The target was a DUF3887 domain-containing protein from Prevotellaceae.

Target sequence: MHMLNTLAIGACVAFATMTAFSSCGDSHTAKSYAKEFMEGQMARADVDYITWSPLDSTKHLTDSALQVMRATAKKTRLVKPGTTYQAPTAKLNFISLRYAIDKDTLMATFYLDDKLTGIVGVKANPVVKP

Starting nanobody, numbered sequentially along the chain: EVQLVESGGGLVQPGGSLRLSCTTSTSIFSINIMGWYRQAPGKQRELVASITRRGRTKYADSMKGRFTISRDNARNTVFLEMNNLTTEDTAVYYCNALKYGRGLIVGDYWGQGTQVTVSS

This is the structural model for those sequences.
């Protein structure tokens, strides 16, 4: 018998829920890709990461809507002109981030492919007051 | 409308050292990231090193340990100390400055470049 099955799978939760460990490990993976994309393709530095949403998924974001999202990110200088993206899948994962640079508080949503191998899109969100 | 002036390039023998300087026309505190890039003949422009306003540094893997980026805030200047140079370091070196506004890139400024030639 393995020492503790839950310890071998993830870091967030003790045993009992493989789905919970997958969700926790998946959330960590999504955050890592989002941070890498923030610092690379968005060229943001000295970022204070404040709050992450739970990781969620959707099948309702069409390829054409994603193309509009990518074009908007370029047009608004949310990303660098030469930004590269992971290829999309029918199901997309997404996670939102509240962050700060200098005195500006900002929000963004990152979309990832089904298997969490990279960022397929990013959009800026309005900053919501509490 | 940030102007960047590079200096310190030149001809140096293999194993030698050079110090590049980049002086900004505005307060360096208004610039979020200062960086050095290089482009050798027939190659793509590549990051050498960068330094943020908070002083965090980043180096390309091939330059780590040989090159040091630093800043002098009082002089509005960023330096690149290059040691143990080889012929593969021969390139035009460019200073770059990125400025944010409301979380977006609002300024992306480049110097004219300074030539570094490593040859015996």
């Amino acid at each position: 018998m393995h020492m503790l099955n839950t310890l071998a799978i993830g870091a967030c939760v003790a045993f009992a829920t493989m789905t919970a460990f997958s969700s926790c490990g998946d959330s960590h993976t999504a955050k890592s890709y989002a941070k890498e994309f923030m610092e690379g393709q968005m060229a943001r530095a000295d970022v204070d990461y404040i709050t992450w949403s739970p990781l969620d998924s959707t099948k309702h974001l069409t390829d054409s809507a994603l193309q509009v999202m990518r074009a908007t990110a370029k047009k608004t200088r949310l990303v660098k002109p030469g930004t590269t993206y992971q290829a999309p899948t029918a199901k997309l994962n997404f996670i939102s981030l509240r962050y700060a640079i200098d005195k500006d508080t900002l929000m963004a949503t990152f979309y990832l492919d089904d298997k969490l191998t990279g960022i397929v899109g990013v959009k800026a969100n309005p900053v919501v007051k509490p | 409308e940030v102007q960047l002036v590079e200096s310190g390039g030149g001809l140096v023998q293999p194993g030698g050292s050079l110090r590049l300087s980049c002086t900004t026309s505005t307060s360096i505190f208004s610039i979020n990231i200062m960086g050095w890039y290089r482009q050798a003949p027939g190659k793509q422009r590549e990051l050498v090193a960068s330094i943020t306003r908070r002083g965090r540094t980043k180096y390309a893997d091939s330059m780590k340990g040989r090159f040091t980026i630093s800043r002098d805030n009082a002089r509005n200047t960023v330096f690149l100390e290059m040691n143990n140079l080889t012929t593969e370091d021969t390139a035009v070196y460019y200073c770059n400055a990125l400025k944010y506004g409301r979380g977006l890139i609002v300024g992306d400024y480049w110097g004219q470049g300074t030539q570094v030639t490593v040859s015996s």

All structures and binding changes described here were predicted by computation, not measured.

## Trial 1: Ile105Val

In the binder's CDR3 loop, Ile105 only grazed target Met42, Ala43, Arg44 and Arg77. Shortening it to valine was predicted to diminish binding, and the starting design remained the incumbent, or best design so far. The variant had no reliable pose, and such faint original contacts did not explain the loss.

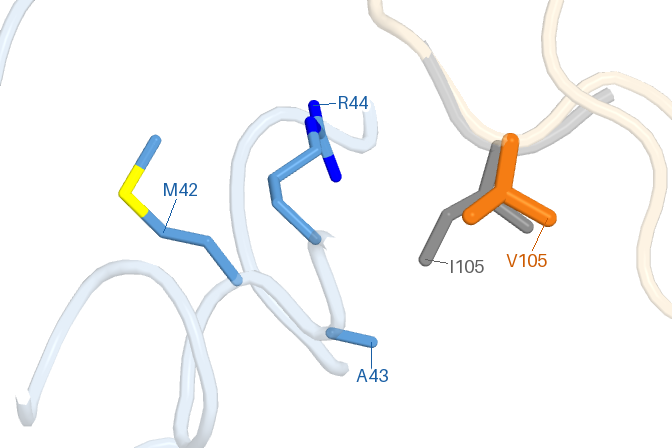
Ile105Val, with the old side chain in gray, the new one in orange, and target Met42, Ala43 and Arg44 in blue. In every panel, a dashed line is a polar contact in that particular model; a bond that most other predictions lack is treated as absent in the text.

## Trial 2: Arg54Ile/Gly103Leu

Arg54 in CDR2 lay against target Asp46, made a backbone hydrogen bond to it, and formed a salt bridge with target Asp48. Gly103 in CDR3 made a backbone hydrogen bond to target Arg44. The pair was predicted to diminish binding greatly. No dependable complex emerged; the lost charge or a bulkier, less flexible CDR3 could have been responsible.

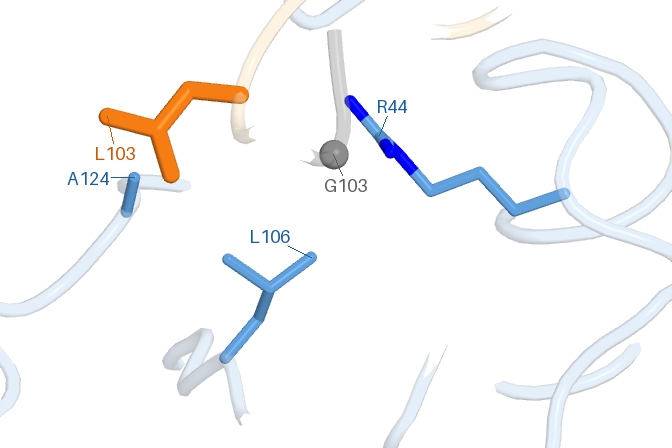
Gly103Leu with target Arg44, Leu106 and Ala124.

## Trial 3: Arg102Gly

Arg102 in CDR3 made a backbone hydrogen bond to target Asp104. Glycine here was predicted to diminish binding, and its contacts were uncertain. Glycine can still form backbone bonds, so the cost may have come from a floppier loop or the loss of positive charge near an aspartate.

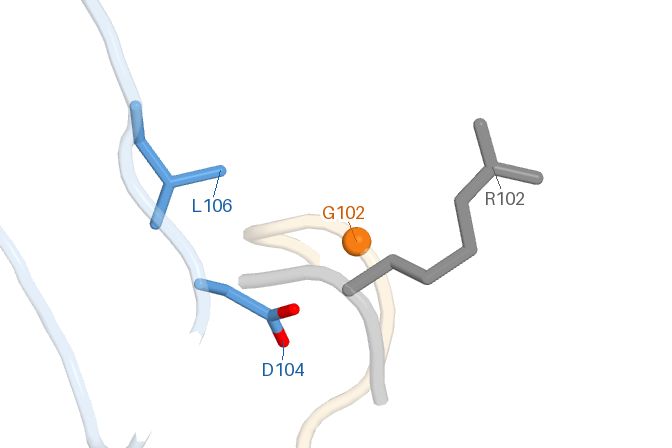
Arg102Gly with target Asp104 and Leu106.

## Trial 4: Tyr100Trp/Leu104Tyr

In CDR3, Tyr100 hydrogen-bonded to the backbone of target Ala43 and Ala45 and rested on target Arg44 and Ile101, while Leu104 leaned on target Leu78. Enlarging both was predicted to diminish binding sharply. The variant could not be placed reliably. Tryptophan lacks tyrosine's hydroxyl, and either new ring may have crowded the interface.

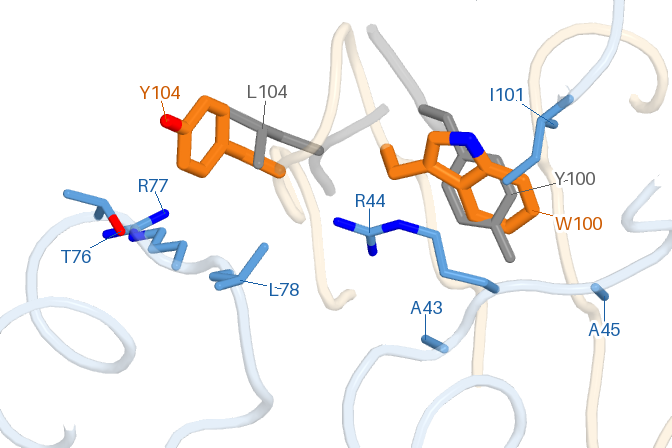
Tyr100Trp/Leu104Tyr with target Ala43, Arg44, Ala45, Leu78 and Ile101.

## Trial 5: Leu104Phe/Ile105Val

Binder Leu104 sat against target Leu78, and its neighbor Ile105 brushed target Met42, Ala43, Arg44 and Arg77. Together these substitutions were predicted to diminish binding greatly, leaving no trustworthy pose. The drop exceeded that for Ile105Val alone, suggesting that a rigid aromatic ring suited position 104 less well than leucine.

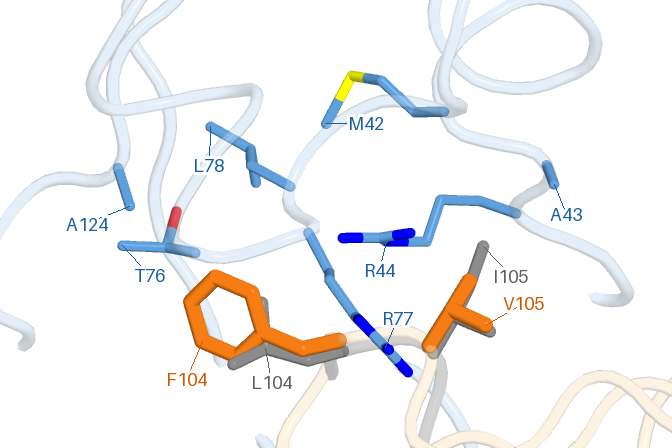
Leu104Phe/Ile105Val with target Met42, Ala43, Arg44, Arg77 and Leu78.

## Trial 6: Leu98Gly/Tyr100Val

Leu98 in CDR3 scarcely reached target Ala43, whereas binder Tyr100 bonded to the backbone of target Ala43 and Ala45 and contacted target Arg44 and Ile101. Shrinking both was predicted to boost binding greatly, and this variant became the incumbent.

Gly98 still only skimmed target Ala43, while Val100 nestled against target Ala43 and Arg44 without the tyrosine's hydrogen bonds. Elsewhere, binder Ile33 gained packing with target Ala43, binder Ile105 with target Met42, and binder Asn96 formed a hydrogen bond to target Lys80. Binder Arg54 lost its salt bridge to target Asp48, and binder Leu104 its packing with target Leu78. Less bulk may have let the surrounding residues settle closer, although neither substitution was tested alone.

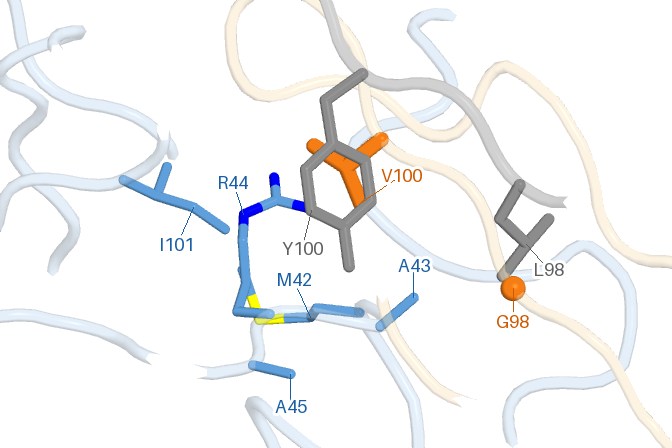
Leu98Gly/Tyr100Val with target Met42, Ala43, Arg44, Ala45 and Ile101.

## Trial 7: Arg56Asn/Gly103Trp

Arg56 in CDR2 made only glancing contact with target Asp46, and binder Gly103 had its backbone bond to target Arg44. Relative to the new incumbent, the pair was predicted to diminish binding severely.

Asn56 hydrogen-bonded to target Asp46, and Trp103 kept the backbone bond while reaching target Leu106. Binder Ile33 and Lys58 gained packing with target Glu39, and binder Arg102 a backbone bond to target Arg44. However, binder Arg53 lost its salt bridge to target Asp102, and binder Val100 its packing with target Arg44. Those losses may have outweighed the gains: added contacts need not mean a better fit.

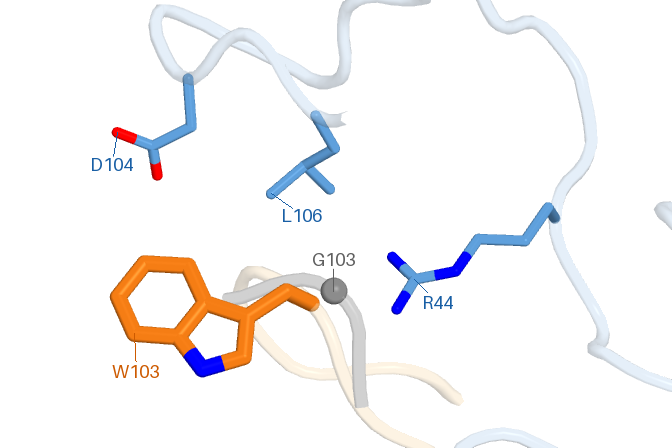
Gly103Trp with target Arg44, Asp104 and Leu106.

## Trial 8: Thr52Gln/Arg102Lys

Thr52 in CDR2 fitted against target Ala45 and Asp46 and hydrogen-bonded to the latter; binder Arg102 by now only brushed target Asp104. These substitutions were predicted to diminish binding greatly. The nanobody adopted a different pose, with Gln52 against target Asp102 and Lys102 lacking any steady partner. The longer glutamine perhaps could not fit where threonine had, though the lysine may also have contributed.

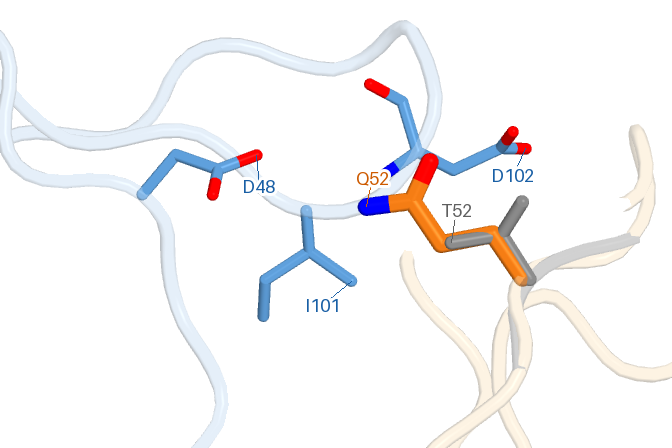
Thr52Gln with target Asp48, Ile101 and Asp102, the old binder overlaid on the new pose.

## Trial 9: Asn32Met

Asn32 in CDR1 lightly touched target Ala43, Ala45, Ile101 and Asp102. Methionine was predicted to diminish binding sharply, and no convincing pose was found. Asparagine had hydrogen-bonded to target Asp102 in the starting design, so this spot may favor a short polar side chain over a long hydrophobic one.

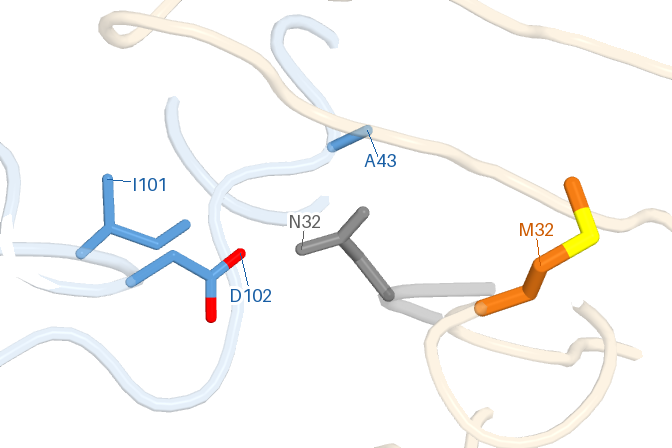
Asn32Met overlaid on the incumbent's pose, with target Ala43, Ile101 and Asp102.

## Trial 10: Asn32Tyr/Asn96Val

Binder Asn32 had the same light contacts, while Asn96 in CDR3 hydrogen-bonded to target Lys80. Replacing both was predicted to diminish binding greatly, with the new geometry left uncertain. Valine's side chain cannot accept a hydrogen bond from lysine, and tyrosine may have been too large at position 32, but their effects could not be separated.

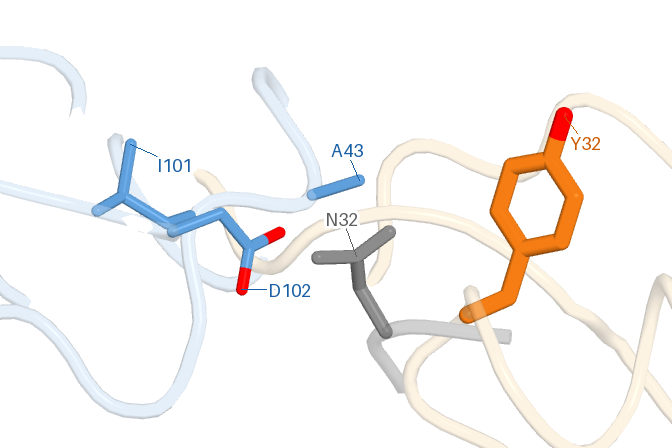
Asn32Tyr overlaid on the incumbent's pose, with target Ala43, Ile101 and Asp102.

## Trial 11: Arg53Ile/Gly98Tyr

Arg53 in CDR2 formed a salt bridge with target Asp102, and binder Gly98 hardly met target Ala43. The combination was predicted to diminish binding.

Ile53 lacked the salt bridge but made a backbone bond to target Asp46, and Tyr98 lay across target Ala43 and Lys80. Binder Arg54 and Leu104 regained their starting contacts with target Asp48 and Leu78, and binder Ile105 traded target Met42 for Ala43. Target Lys80 lost its hydrogen bond with binder Asn96 and its packing with binder Asp108. This partial reversal of trial 6 suggested that bulk at position 98 interfered, though the lost charge could also have mattered.

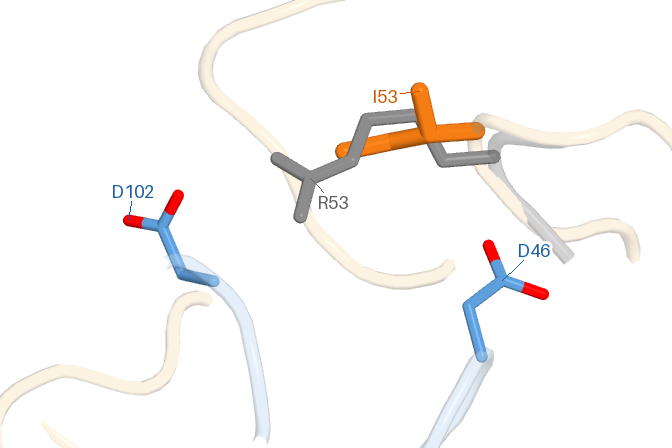
Arg53Ile with target Asp46 and Asp102.

## Trial 12: Arg54Ser

In the incumbent, Arg54 rested on target Asp46 and made a backbone hydrogen bond to it. Serine was predicted to diminish binding severely and gave no reliable complex. Even without a salt bridge, arginine probably supplied useful packing and positive charge beside target Asp46 and Asp48.

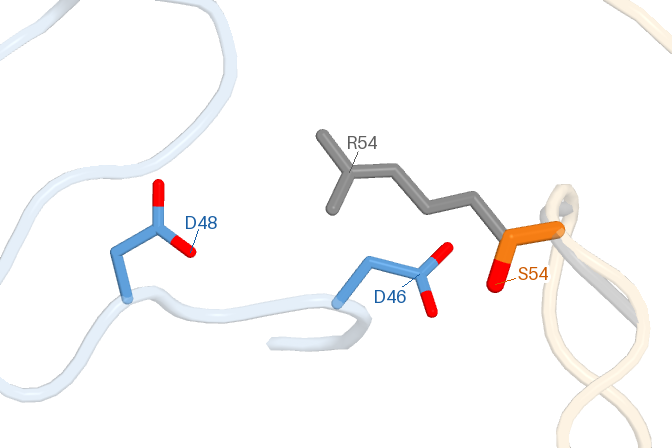
Arg54Ser overlaid on the incumbent's pose, with target Asp46 and Asp48.

## Trial 13: Asp108Glu

Asp108 in CDR3 sat against target Lys80 and formed a salt bridge with it. Lengthening it to glutamate was predicted to diminish binding greatly. The new contacts could not be established, but since the charge was unchanged, the extra methylene may have upset the geometry of the ion pair.

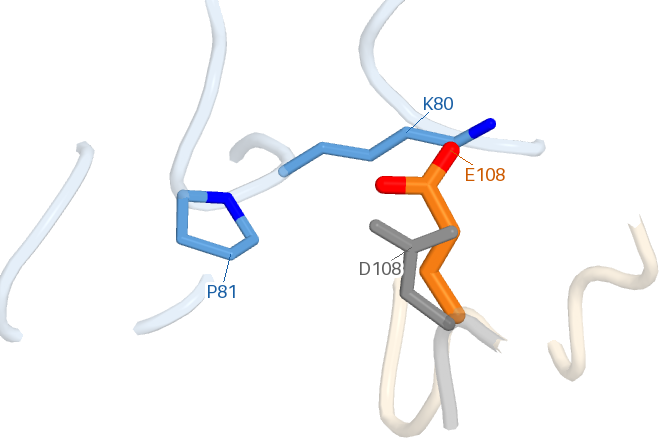
Asp108Glu overlaid on the incumbent's pose, with target Lys80 and Pro81.

## Trial 14: Ile33Phe/Arg53Lys

Ile33 in CDR1 covered target Ala43 and Ala45, and binder Arg53 paired with target Asp102. This double substitution was predicted to diminish binding sharply, without a dependable pose. Phenylalanine may have been too bulky against the alanines, or lysine may have failed to reproduce arginine's reach and hydrogen bonding.

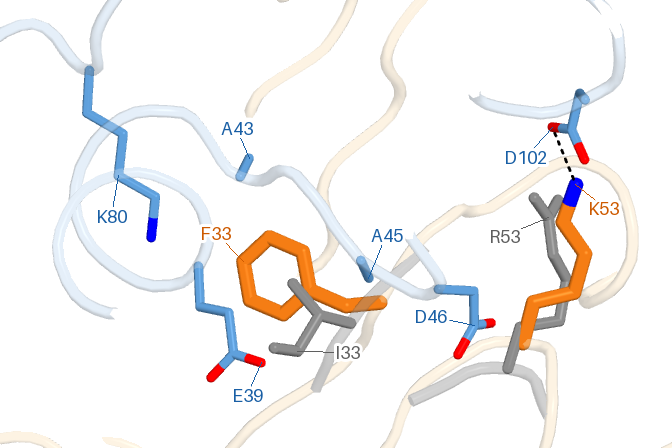
Ile33Phe/Arg53Lys with target Glu39, Ala43, Ala45, Asp46, Lys80 and Asp102.

## Trial 15: Ile105Val

In the incumbent, Ile105 packed against target Met42, Arg77, Val79 and Lys80 and shared a backbone-to-backbone hydrogen bond with target Arg77. Valine was predicted to boost binding, and the variant became the incumbent.

Val105 kept all of these interactions except the packing with target Arg77, so the contacts alone did not explain the gain. The same substitution had been unfavorable in trial 1, when this residue was only loosely engaged. After Leu98Gly/Tyr100Val, a smaller side chain may have suited the closer fit, illustrating how a substitution's effect can depend on its background.

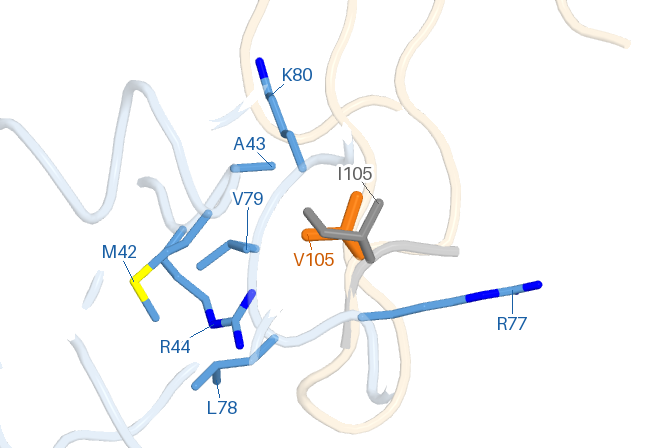
Ile105Val with target Met42, Arg77, Val79 and Lys80.

## What the predictions favored

The best design carried Leu98Gly/Tyr100Val/Ile105Val, which together were predicted to boost binding greatly over the start. Its interface was modelled with moderate confidence.

Final sequence: EVQLVESGGGLVQPGGSLRLSCTTSTSIFSINIMGWYRQAPGKQRELVASITRRGRTKYADSMKGRFTISRDNARNTVFLEMNNLTTEDTAVYYCNAGKVGRGLVVGDYWGQGTQVTVSS

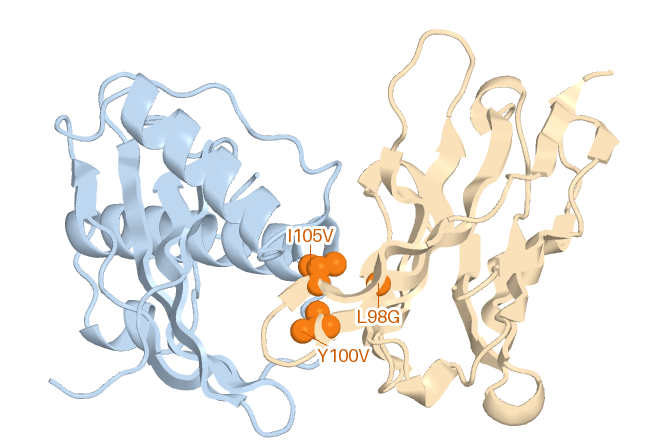
The final complex, with the target in pale blue, the binder in pale orange and the side chains changed from the start as orange spheres.

The predictions favored complementary charges. Binder Arg53, Arg56 and Lys58 paired with target Asp102, Asp46 and Glu39, respectively, while binder Thr52 and Arg54 also held target Asp46. Target Lys80 was met by binder Asp108 and Asn96, both short and polar.

They also favored compact aliphatic side chains: binder Ile33 on target Ala43 and Ala45, binder Val100 on target Ala43 and Arg44, binder Leu104 on target Arg77, and binder Val105 on target Met42, Val79 and Lys80. Val105 helped only alongside Gly98 and Val100. The best binder also kept a small polar residue at 32 and glycine at 103, whose backbone bonded to target Arg44.

The predictions argued against lengthening binder Asn32 or Asp108, against removing the CDR2 arginines, and against adding bulk at binder positions 33, 52, 98, 100, 103 and 104, although most of that evidence came from paired substitutions.